The target was a bacterial transglutaminase-like domain-containing protein.

Target sequence: MSDRISTQAPVLDGQNLEPTLAPSYFIDSDNAAVQTFAEGVVGNGGDDIDRGVQLYYAVRDSIRYDPYDINCTPEGFRASTCLERARGFCITKAALLAASARAVGIPSRVGYGDVRNHLATPRLIEFMGTDEFVFHGYTELSLEGRWVKATPAFNLSLCERFGVLPLEFDGREDSLFHPYDAAGRRHMEYVRQRGSYDEIPFDDIMAAFHKYYPRAMERGFRVQDADFESDAGQDSNSQEGQSLEQQ

Starting minibinder sequence: MNPDDAISRTDLIRLLQSDDPDERREAYPRYVRITRRRIPELIRRFPASVPRNAREYGPDSPETLRRIAESRDRLVRIVRAKLQLIAYYGSQL

Structure prediction before any mutation:
């Protein structure tokens, strides 16, 4: 059993890193499926930069972004539930990346900010009543002694359907979102910072969702009879094999 | 020591995104120099992954070939994204 976690809590710049390595209810890095997933992705070689990058891409592209069906219960927000469903959204996919990182000994936490011009379909905007997303989730990984931010939310095929550039991550520079879409028109931007957490702040997120998305919450945050990636496509005949790099 | 390493990456990106065009114009050449220097460093990581995967999974196994292709494809995408950001920030000057 490869175990790179020391028995003494690591410290970075005088900070205790133990809470960022320990499993928690939502960031359930001790779940067997999460451990199997993370270990299979990283293998036995490479440094933590290599591992963090591998985990980023596995979570980004193996888990579909689906804001049409958000299970707003504690069980629905667990990283292991996201993995089992192979579907999530910014909050749960960020938690899965964090849990996967902890499973292989990389300190991690989740962070949030409110985003304007969030990636959405007209149906989603009507359902939520806005294109602003409160508590938009990202992951922080401790790599080479620094916290680096990554946003694993938007899978590659989804970016292709929206005509936006996918977020790349090299393990050294923050990867939050591009300041532009592929056509230079649509710009997601953080309008408020909500900070970083060792655990999903579930009650705060639910309070915010009730405040800002009351209609969606009344409907169980489920869009009936629709598919998000199909709605996102410019053409329903588009293929997943199309180039992901936009000119 | 390279003087470009004296500024933090966070501060450099903040300047590139400033509403003040003088700050953007000052930061941009430094961003280009740093990014151009780091691209070869990223490219050099790919050759190291080949013997590592061959050693762990067998030199001709489907797993080795898949992991090598994924690493190559990922590297190409990261480099393209860095070049695209250089072009974008240059257009904002």
């Amino acid at each position: 059993m490869s175990d790179r976690i020391s028995t003494q809590a690591p410290v970075l710049d005088g900070q205790n890193l133990e809470p960022t390595l320990a499993p928690s209810y939502f960031i359930d890095s001790d779940n067997a499926a999460v451990q199997t997933f993370a270990e299979g992705v990283v293998g036995n070689g490479g440094d933590d930069i290599d591992r963090g990058v591998q985990l980023y891409y596995a979570v980004r592209d193996s888990i579909r972004y689906d804001p049409y069906d958000i299970n707003c219960t504690p069980e629905g927000f667990r990283a292991s539930t996201c993995l089992e469903r192979a579907r999530g959204f910014c909050i749960t996919k960020a938690a899965l990346l964090a849990a996967s990182a902890r499973a292989v000994g990389i300190p991690s936490r989740v962070g949030y900010g409110d985003v304007r011009n969030h990636l959405a379909t007209p149906r989603l905007i009507e359902f939520m009543g806005t294109d602003e997303f409160v508590f938009h989730g990202y992951t922080e990984l401790s790599l080479e002694g620094r916290w680096v931010k990554a946003t694993p939310a938007f899978n590659l095929s989804l970016c292709e359907r929206f005509g936006v550039l996918p977020l790349e991550f090299d393990g050294r520079e923050d990867s939050l979102f591009h300041p532009y879409d592929a056509a230079g028109r649509r710009h997601m931007e953080y309008v408020r910072q909500r900070g970083s957490y060792d655990e999903i702040p579930f009650d705060d997120i639910m309070a915010a969702f009730h405040k800002y998305y009351p209609r969606a919450m009344e409907r169980g945050f489920r869009v009936q009879d629709a598919d998000f990636e199909s709605d996102a496509g410019q053409d329903s005949n588009s293929q997943e094999g199309q180039s992901l790099e936009q000119q | 020591m390279n003087p470009d390493d004296a500024i933090s990456r966070t501060d450099l990106i903040r300047l590139l995104q400033s509403d003040d065009p003088d700050e953007r114009r000052e930061a941009y050449p430094r961003y280009v120099r740093i990014t151009r220097r780091r691209i070869p460093e990223l490219i050099r990581r790919f050759p190291a992954s080949v013997p590592r995967n061959a050693r762990e999974y067998g030199p001709d196994s489907p797993e080795t070939l898949r992991r090598i292709a994924e690493s190559r494809d990922r590297l190409v995408r990261i480099v393209r994204a860095k070049l695209q950001l250089i072009a974008y920030y240059g257009s904002q000057l």

Every structure and binding outcome described here was predicted by computation, and none was measured.

Round 1 made the change Glu56Ile in a binder loop. The glutamate had rested against target Gly43 and Asn44, hydrogen bonding to Asn44 and the Gly45 backbone. The variant scored far below its parent, the starting design. Isoleucine only grazed Asn44 and Gly45, the binder shifted, and its Arg67 lost hydrogen bonds to target Gly40 and Val41. A hydrocarbon side chain cannot accept hydrogen bonds, which probably left this polar target loop poorly held.

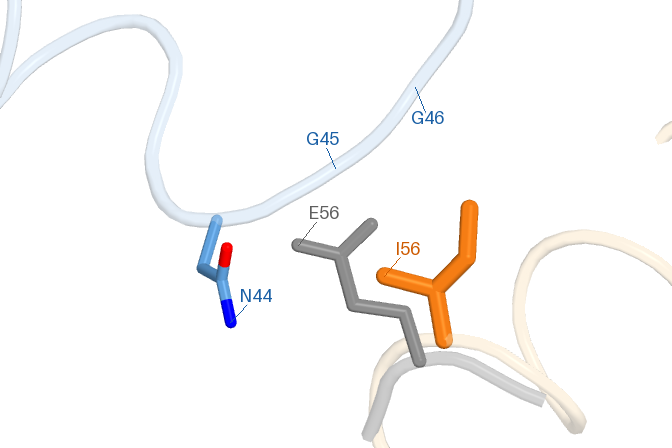
Glu56Ile beside target Asn44, Gly45 and Gly46, with the old binder laid onto the new pose, the old side chain gray, the new one orange and target residues blue. Each close-up shows one of several predicted models, with close polar atoms joined by dashes; the text goes by what most predictions agree on, which may be fewer bonds.

In round 2, Arg67Leu replaced the arginine in binder helix 3 that bonded to the backbone of target Gly40 and Val41. Computed binding went down sharply, and no reliable pose emerged. Carbonyl groups exposed at the end of a target helix suit a long, positive hydrogen-bond donor, a role that leucine presumably could not fill.

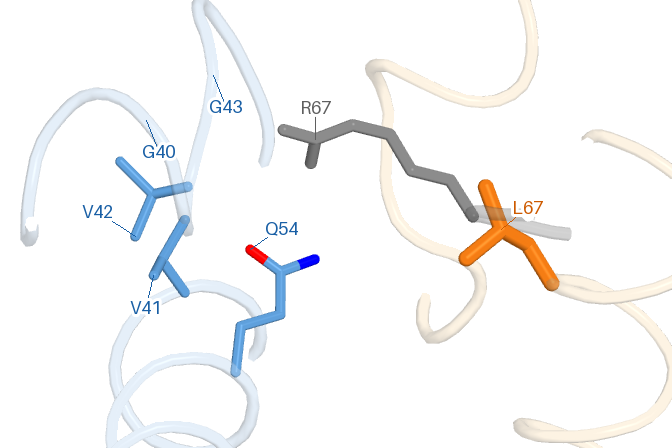
Arg67Leu near target Gly40, Val41, Val42, Gly43 and Gln54.

Round 3 tested Tyr31Leu in binder helix 2, where the tyrosine had no persistent contact with the target. The modelled interface improved, and this variant became the parent. Leucine also stayed clear of the target. Elsewhere, binder Arg9 gained contact with target Asp174 and binder Glu41 formed a salt bridge with target Arg172, while the binder's Lys82 and Tyr88 parted from target Glu173 and Pro179, respectively. The benefit was probably indirect, perhaps arising from how the binder's helices packed together.

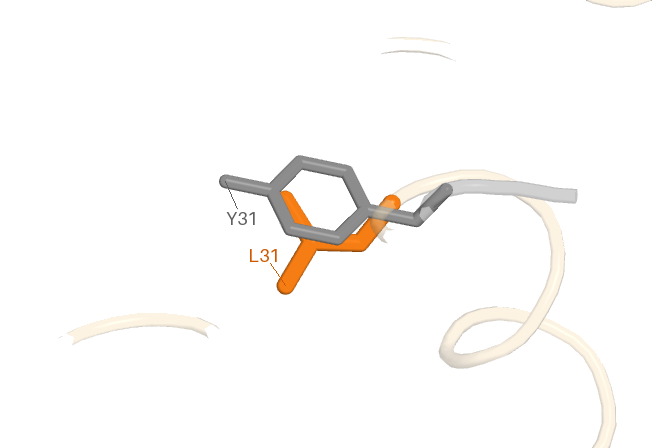
Tyr31Leu, with no target residue close enough to be drawn.

Arg72Leu, in round 4, changed a helix 3 residue that likewise had no lasting target contact. It scored below the parent. Leucine made no contact either. Binder Thr10 reached target Asp174 and Leu176, but binder Glu41 lost its salt bridge and binder Glu56 lost a hydrogen bond to target Asn44. Removing a positive charge may have reduced attraction to this acidic target, although the contacts gave no direct explanation.

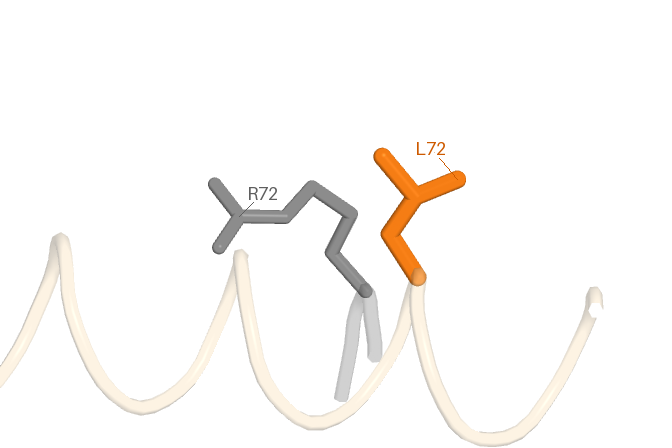
Arg72Leu, with no target residue within drawing range.

Round 5 introduced Arg45Ala in binder helix 2. The arginine had formed salt bridges with target Asp47 and Asp50, while lying near the like charge of target Arg172. The modelled interface deteriorated markedly. Alanine merely brushed Arg172, and the binder's Glu41 and Glu56 again lost polar contacts. Pairing with the aspartates was evidently worth more than any relief from repulsion.

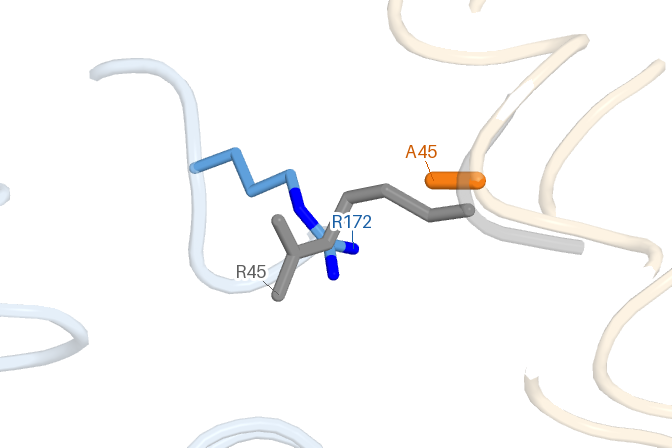
Arg45Ala near target Arg172, with the old binder laid onto the new pose.

The change in round 6 was Asn53Asp, at a binder loop position with no consistent target contact. Computed binding fell a long way. Aspartate did not engage the target, but nearby binder Glu56 lost its contact with target Gly43 and its bond to the Asn44 backbone. New contacts elsewhere, including a salt bridge from binder Arg45 to target Glu144, did not compensate. The added negative charge may have unsettled the loop or been repelled by the acidic surface.

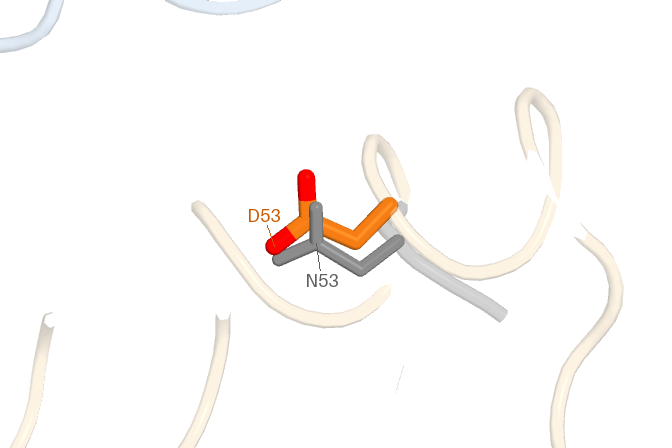
Asn53Asp, with no target residue near enough to appear.

In round 7, Glu41Gly removed the helix 2 side chain that paired with target Arg172. The variant scored about level with the parent, which was retained. Glycine had no regular contact, and binder Arg9 loosened its hold on target Glu173 and Asp174. Meanwhile, binder Thr10 gained target Asp174 and Leu176, and binder Leu42 met target Asp170. The salt bridge therefore appeared either dispensable or replaceable.

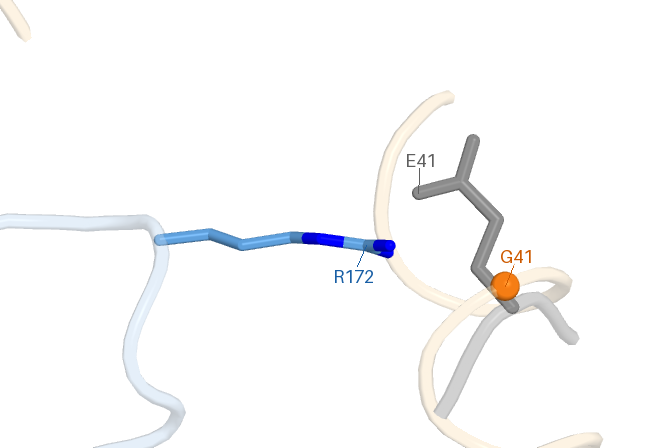
Glu41Gly beside target Arg172.

Round 8 combined Arg9Lys in helix 1, Ala54Phe in the loop and Ala69Arg in helix 3. Binder Arg9 had lain against target Glu173 and Asp174, forming a salt bridge with the former, whereas neither alanine had a stable target contact. Computed binding went up, and all three changes passed into the new parent. Lys9 preserved the arginine's contacts, and Phe54 and Arg69 remained off the interface. Binder Thr10 gained hydrogen bonds to target Asp174, and the backbone of binder Ser49 bonded to target Gln54, while binder Arg52 left target Gly45 and Gly46. The new bonds and extra positive charge may have helped, but no single change could be credited.

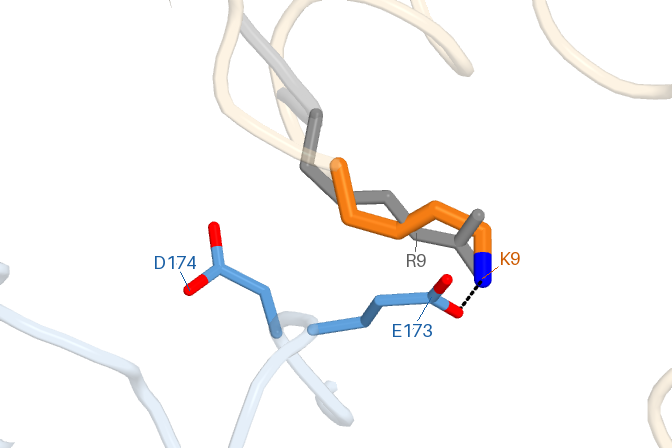
Arg9Lys with target Glu173 and Asp174.

Round 9 examined Arg52Tyr. In the parent, this binder loop residue contacted the target only through a backbone-to-backbone hydrogen bond with Asn44. The variant scored above the parent and took its place. Tyrosine kept that bond, which requires no particular side chain, and added no contact. The ring may have steadied the loop, but the contacts did not account for the gain.

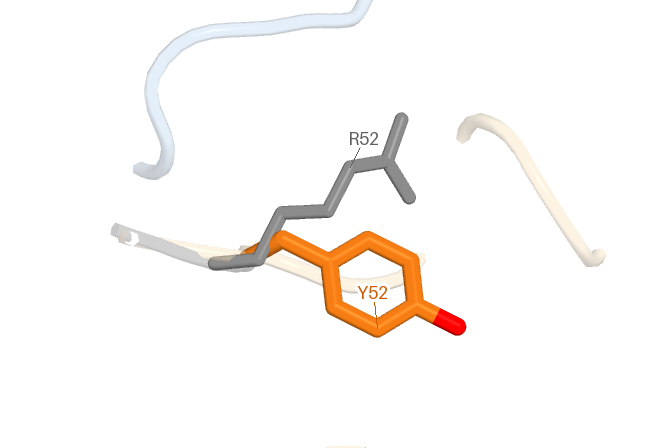
Arg52Tyr, shown without target residues because none was close enough.

Arg38Trp in helix 2 was joined by Arg77Val and Ile78Tyr in helix 3 for round 10. Binder Arg38 had formed a salt bridge with target Glu173, close to target Arg146 and Arg172. Binder Arg77 had leaned on target Glu168, and binder Ile78 on target Tyr57 and Asp170. Computed binding dropped steeply, and the binder could not be placed with confidence. Losing positive charges beside acidic residues and adding bulky rings could both have contributed, and this round could not separate them.

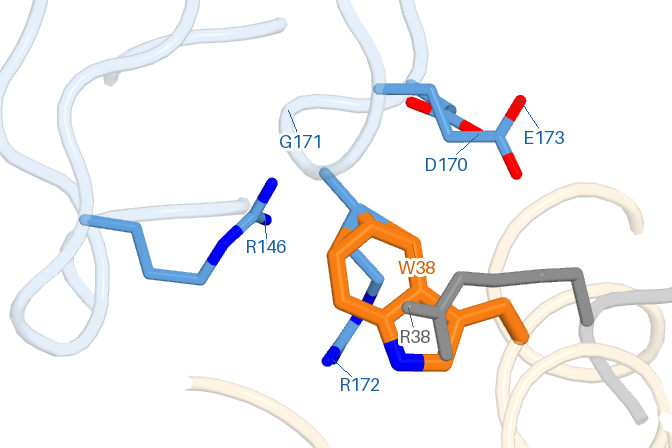
Arg38Trp near target Arg146, Asp170, Gly171, Arg172 and Glu173.

Round 11 made the change Ala81Arg in binder helix 3, where alanine sat against target Glu168. The modelled interface deteriorated. Arginine formed no salt bridge with the glutamate and lay on target Leu165 instead, while binder Leu85 lost target Pro179. A small side chain probably allowed the helix a closer approach.

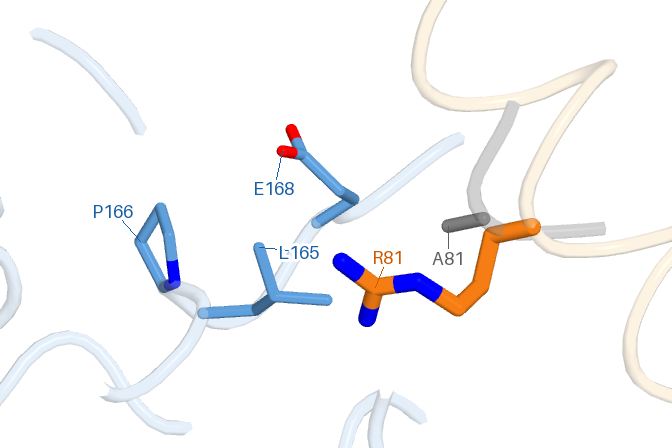
Ala81Arg with target Leu165, Pro166 and Glu168.

Round 12 returned to binder position 45 with Arg45Phe. The arginine still bridged to target Asp47 and Asp50, near target Arg172. This variant scored far below the parent and had no dependable pose. Phenylalanine supplied bulk without charge, so, taken with the alanine result, it suggested that the site needed a positive partner for the aspartates.

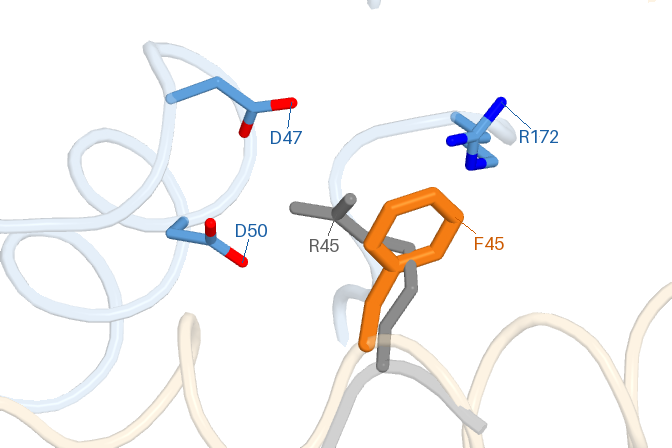
Arg45Phe near target Asp47, Asp50 and Arg172, with the variant laid onto the parent's pose.

In round 13, Ile78Tyr was tested alone, replacing the binder side chain that nestled against target Tyr57 and Asp170. Computed binding went down substantially. The new tyrosine touched target Glu168, Phe169 and Asp170 but no longer Tyr57. The binder's Ser49, Tyr52 and Arg67 lost hydrogen bonds to target Gln54, Asn44 and Gly40, respectively. The ring was probably too large and displaced the binder. This change alone could thus have caused much of the decline in round 10, although its companions were not thereby shown to be harmless.

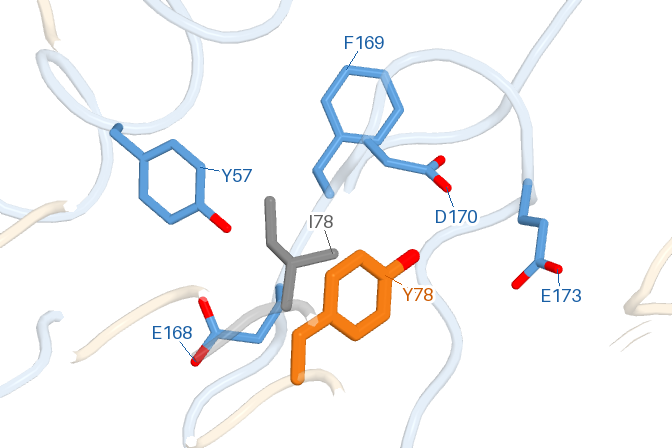
Ile78Tyr among target Tyr57, Glu168, Phe169, Asp170 and Glu173.

Round 14 tested Lys82Arg in binder helix 3, where lysine formed salt bridges with target Asp170 and Glu173. A large deterioration of the modelled interface followed. Arginine kept both bridges, but binder Lys9 lost its own to Glu173, and the binder Thr10 backbone lost its bond to target Asp174. The broader guanidinium group may have disturbed helix 1's access to the same acidic loop, so matching the charge was apparently insufficient.

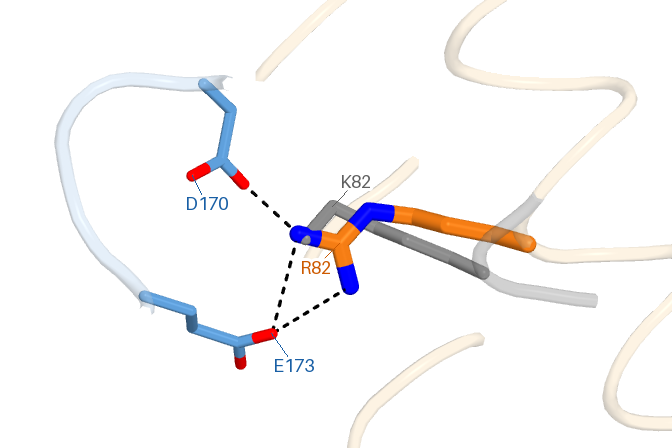
Lys82Arg with target Asp170 and Glu173.

Gln84Val, in round 15, altered a helix 3 residue that only skimmed target Leu165 and Tyr180. The variant scored below the parent. Valine retained just a faint contact with Leu165, and binder Leu85 came away from target Pro179. Valine branches next to the backbone and favors helices less than glutamine does, so it may have perturbed this end of the helix.

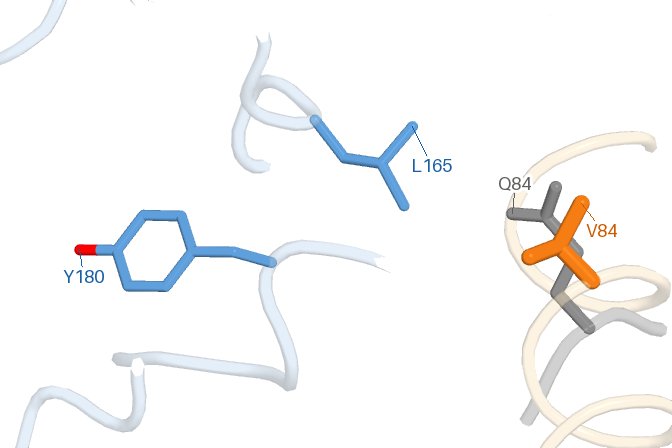
Gln84Val near target Leu165 and Tyr180.

Round 16 introduced Leu85Glu, replacing the helix 3 leucine that rested on target Pro179. Computed binding was essentially unchanged, and the parent was kept. Glutamate lay against target Tyr180 and near the like charge of target Glu173, while binder Tyr89 lost Pro179. The new contact may have offset these costs, and leucine did not appear essential here.

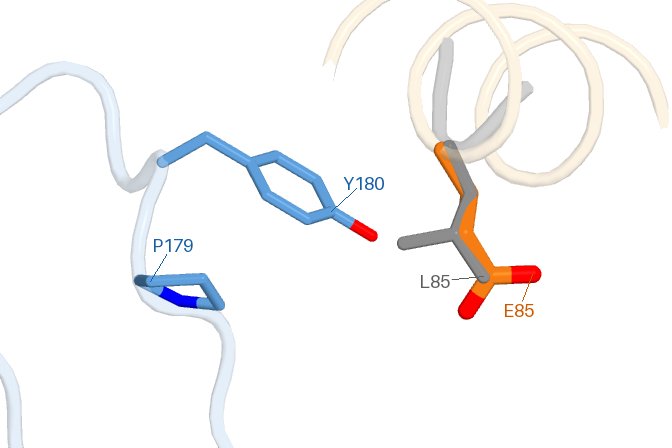
Leu85Glu beside target Pro179 and Tyr180.

In round 17, Tyr88Arg replaced the helix 3 ring that lay across target Pro179 and Tyr180. The modelled interface deteriorated. Arginine made only glancing contact with target Gly184, the binder's Leu85 and Tyr89 both lost Pro179, and the binder Thr10 backbone lost its bond to target Asp174. A flat aromatic ring probably suited the proline and tyrosine surface better than a flexible, charged chain.

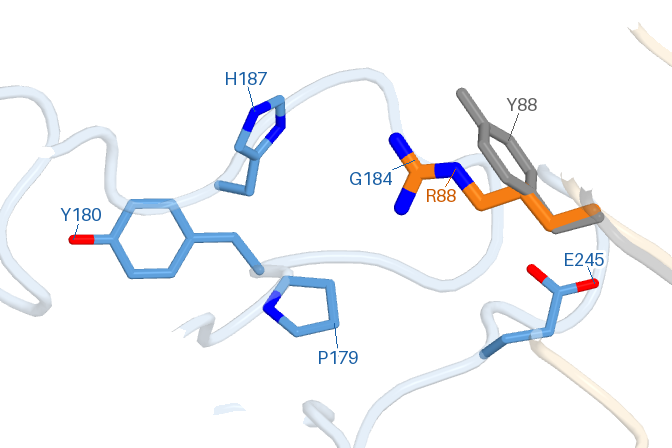
Tyr88Arg near target Pro179, Tyr180, Gly184, His187 and Glu245.

The best design overall came from round 9 and carried Arg9Lys, Tyr31Leu, Arg52Tyr, Ala54Phe and Ala69Arg. It scored far above the starting design, and its interface was predicted with confidence.

Final minibinder sequence: MNPDDAISKTDLIRLLQSDDPDERREAYPRLVRITRRRIPELIRRFPASVPYNFREYGPDSPETLRRIRESRDRLVRIVRAKLQLIAYYGSQL

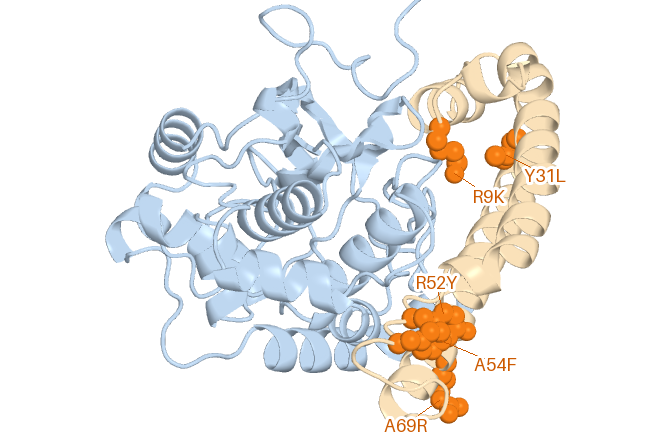
The final complex, with the target pale blue, the binder pale orange and the side chains that differ from the start shown as orange spheres.

The predictions favored a binder that met this target's acidic patches with well-placed positive side chains: Arg45 at target Asp47 and Asp50, and Lys82, in preference to arginine, at target Asp170 and Glu173. Binder Lys9 and Arg38 also paired with Glu173, and binder Thr10 bonded to target Asp174, although their separate contributions were not established. The target segment from Gly40 to Gly45 called for hydrogen-bonding partners, supplied by binder Arg67 and the Tyr52 backbone. Glutamate was strongly preferred to isoleucine at binder position 56, although it had no persistent contact in the final model.

Along helix 3, the models favored a compact hydrophobic residue at binder position 78 against target Tyr57 and Asp170, a small one at 81 against target Glu168, and an aromatic ring at 88 over target Pro179 and Tyr180. They disfavored nonpolar replacements for binder Arg45, Arg67 or Arg72, extra bulk at 78 or 81, aspartate at 53 and valine at 84, while positions 41 and 85 tolerated the changes tried. The predicted gains came from rounds that preserved the main anchors and mostly altered side chains with no steady target contact.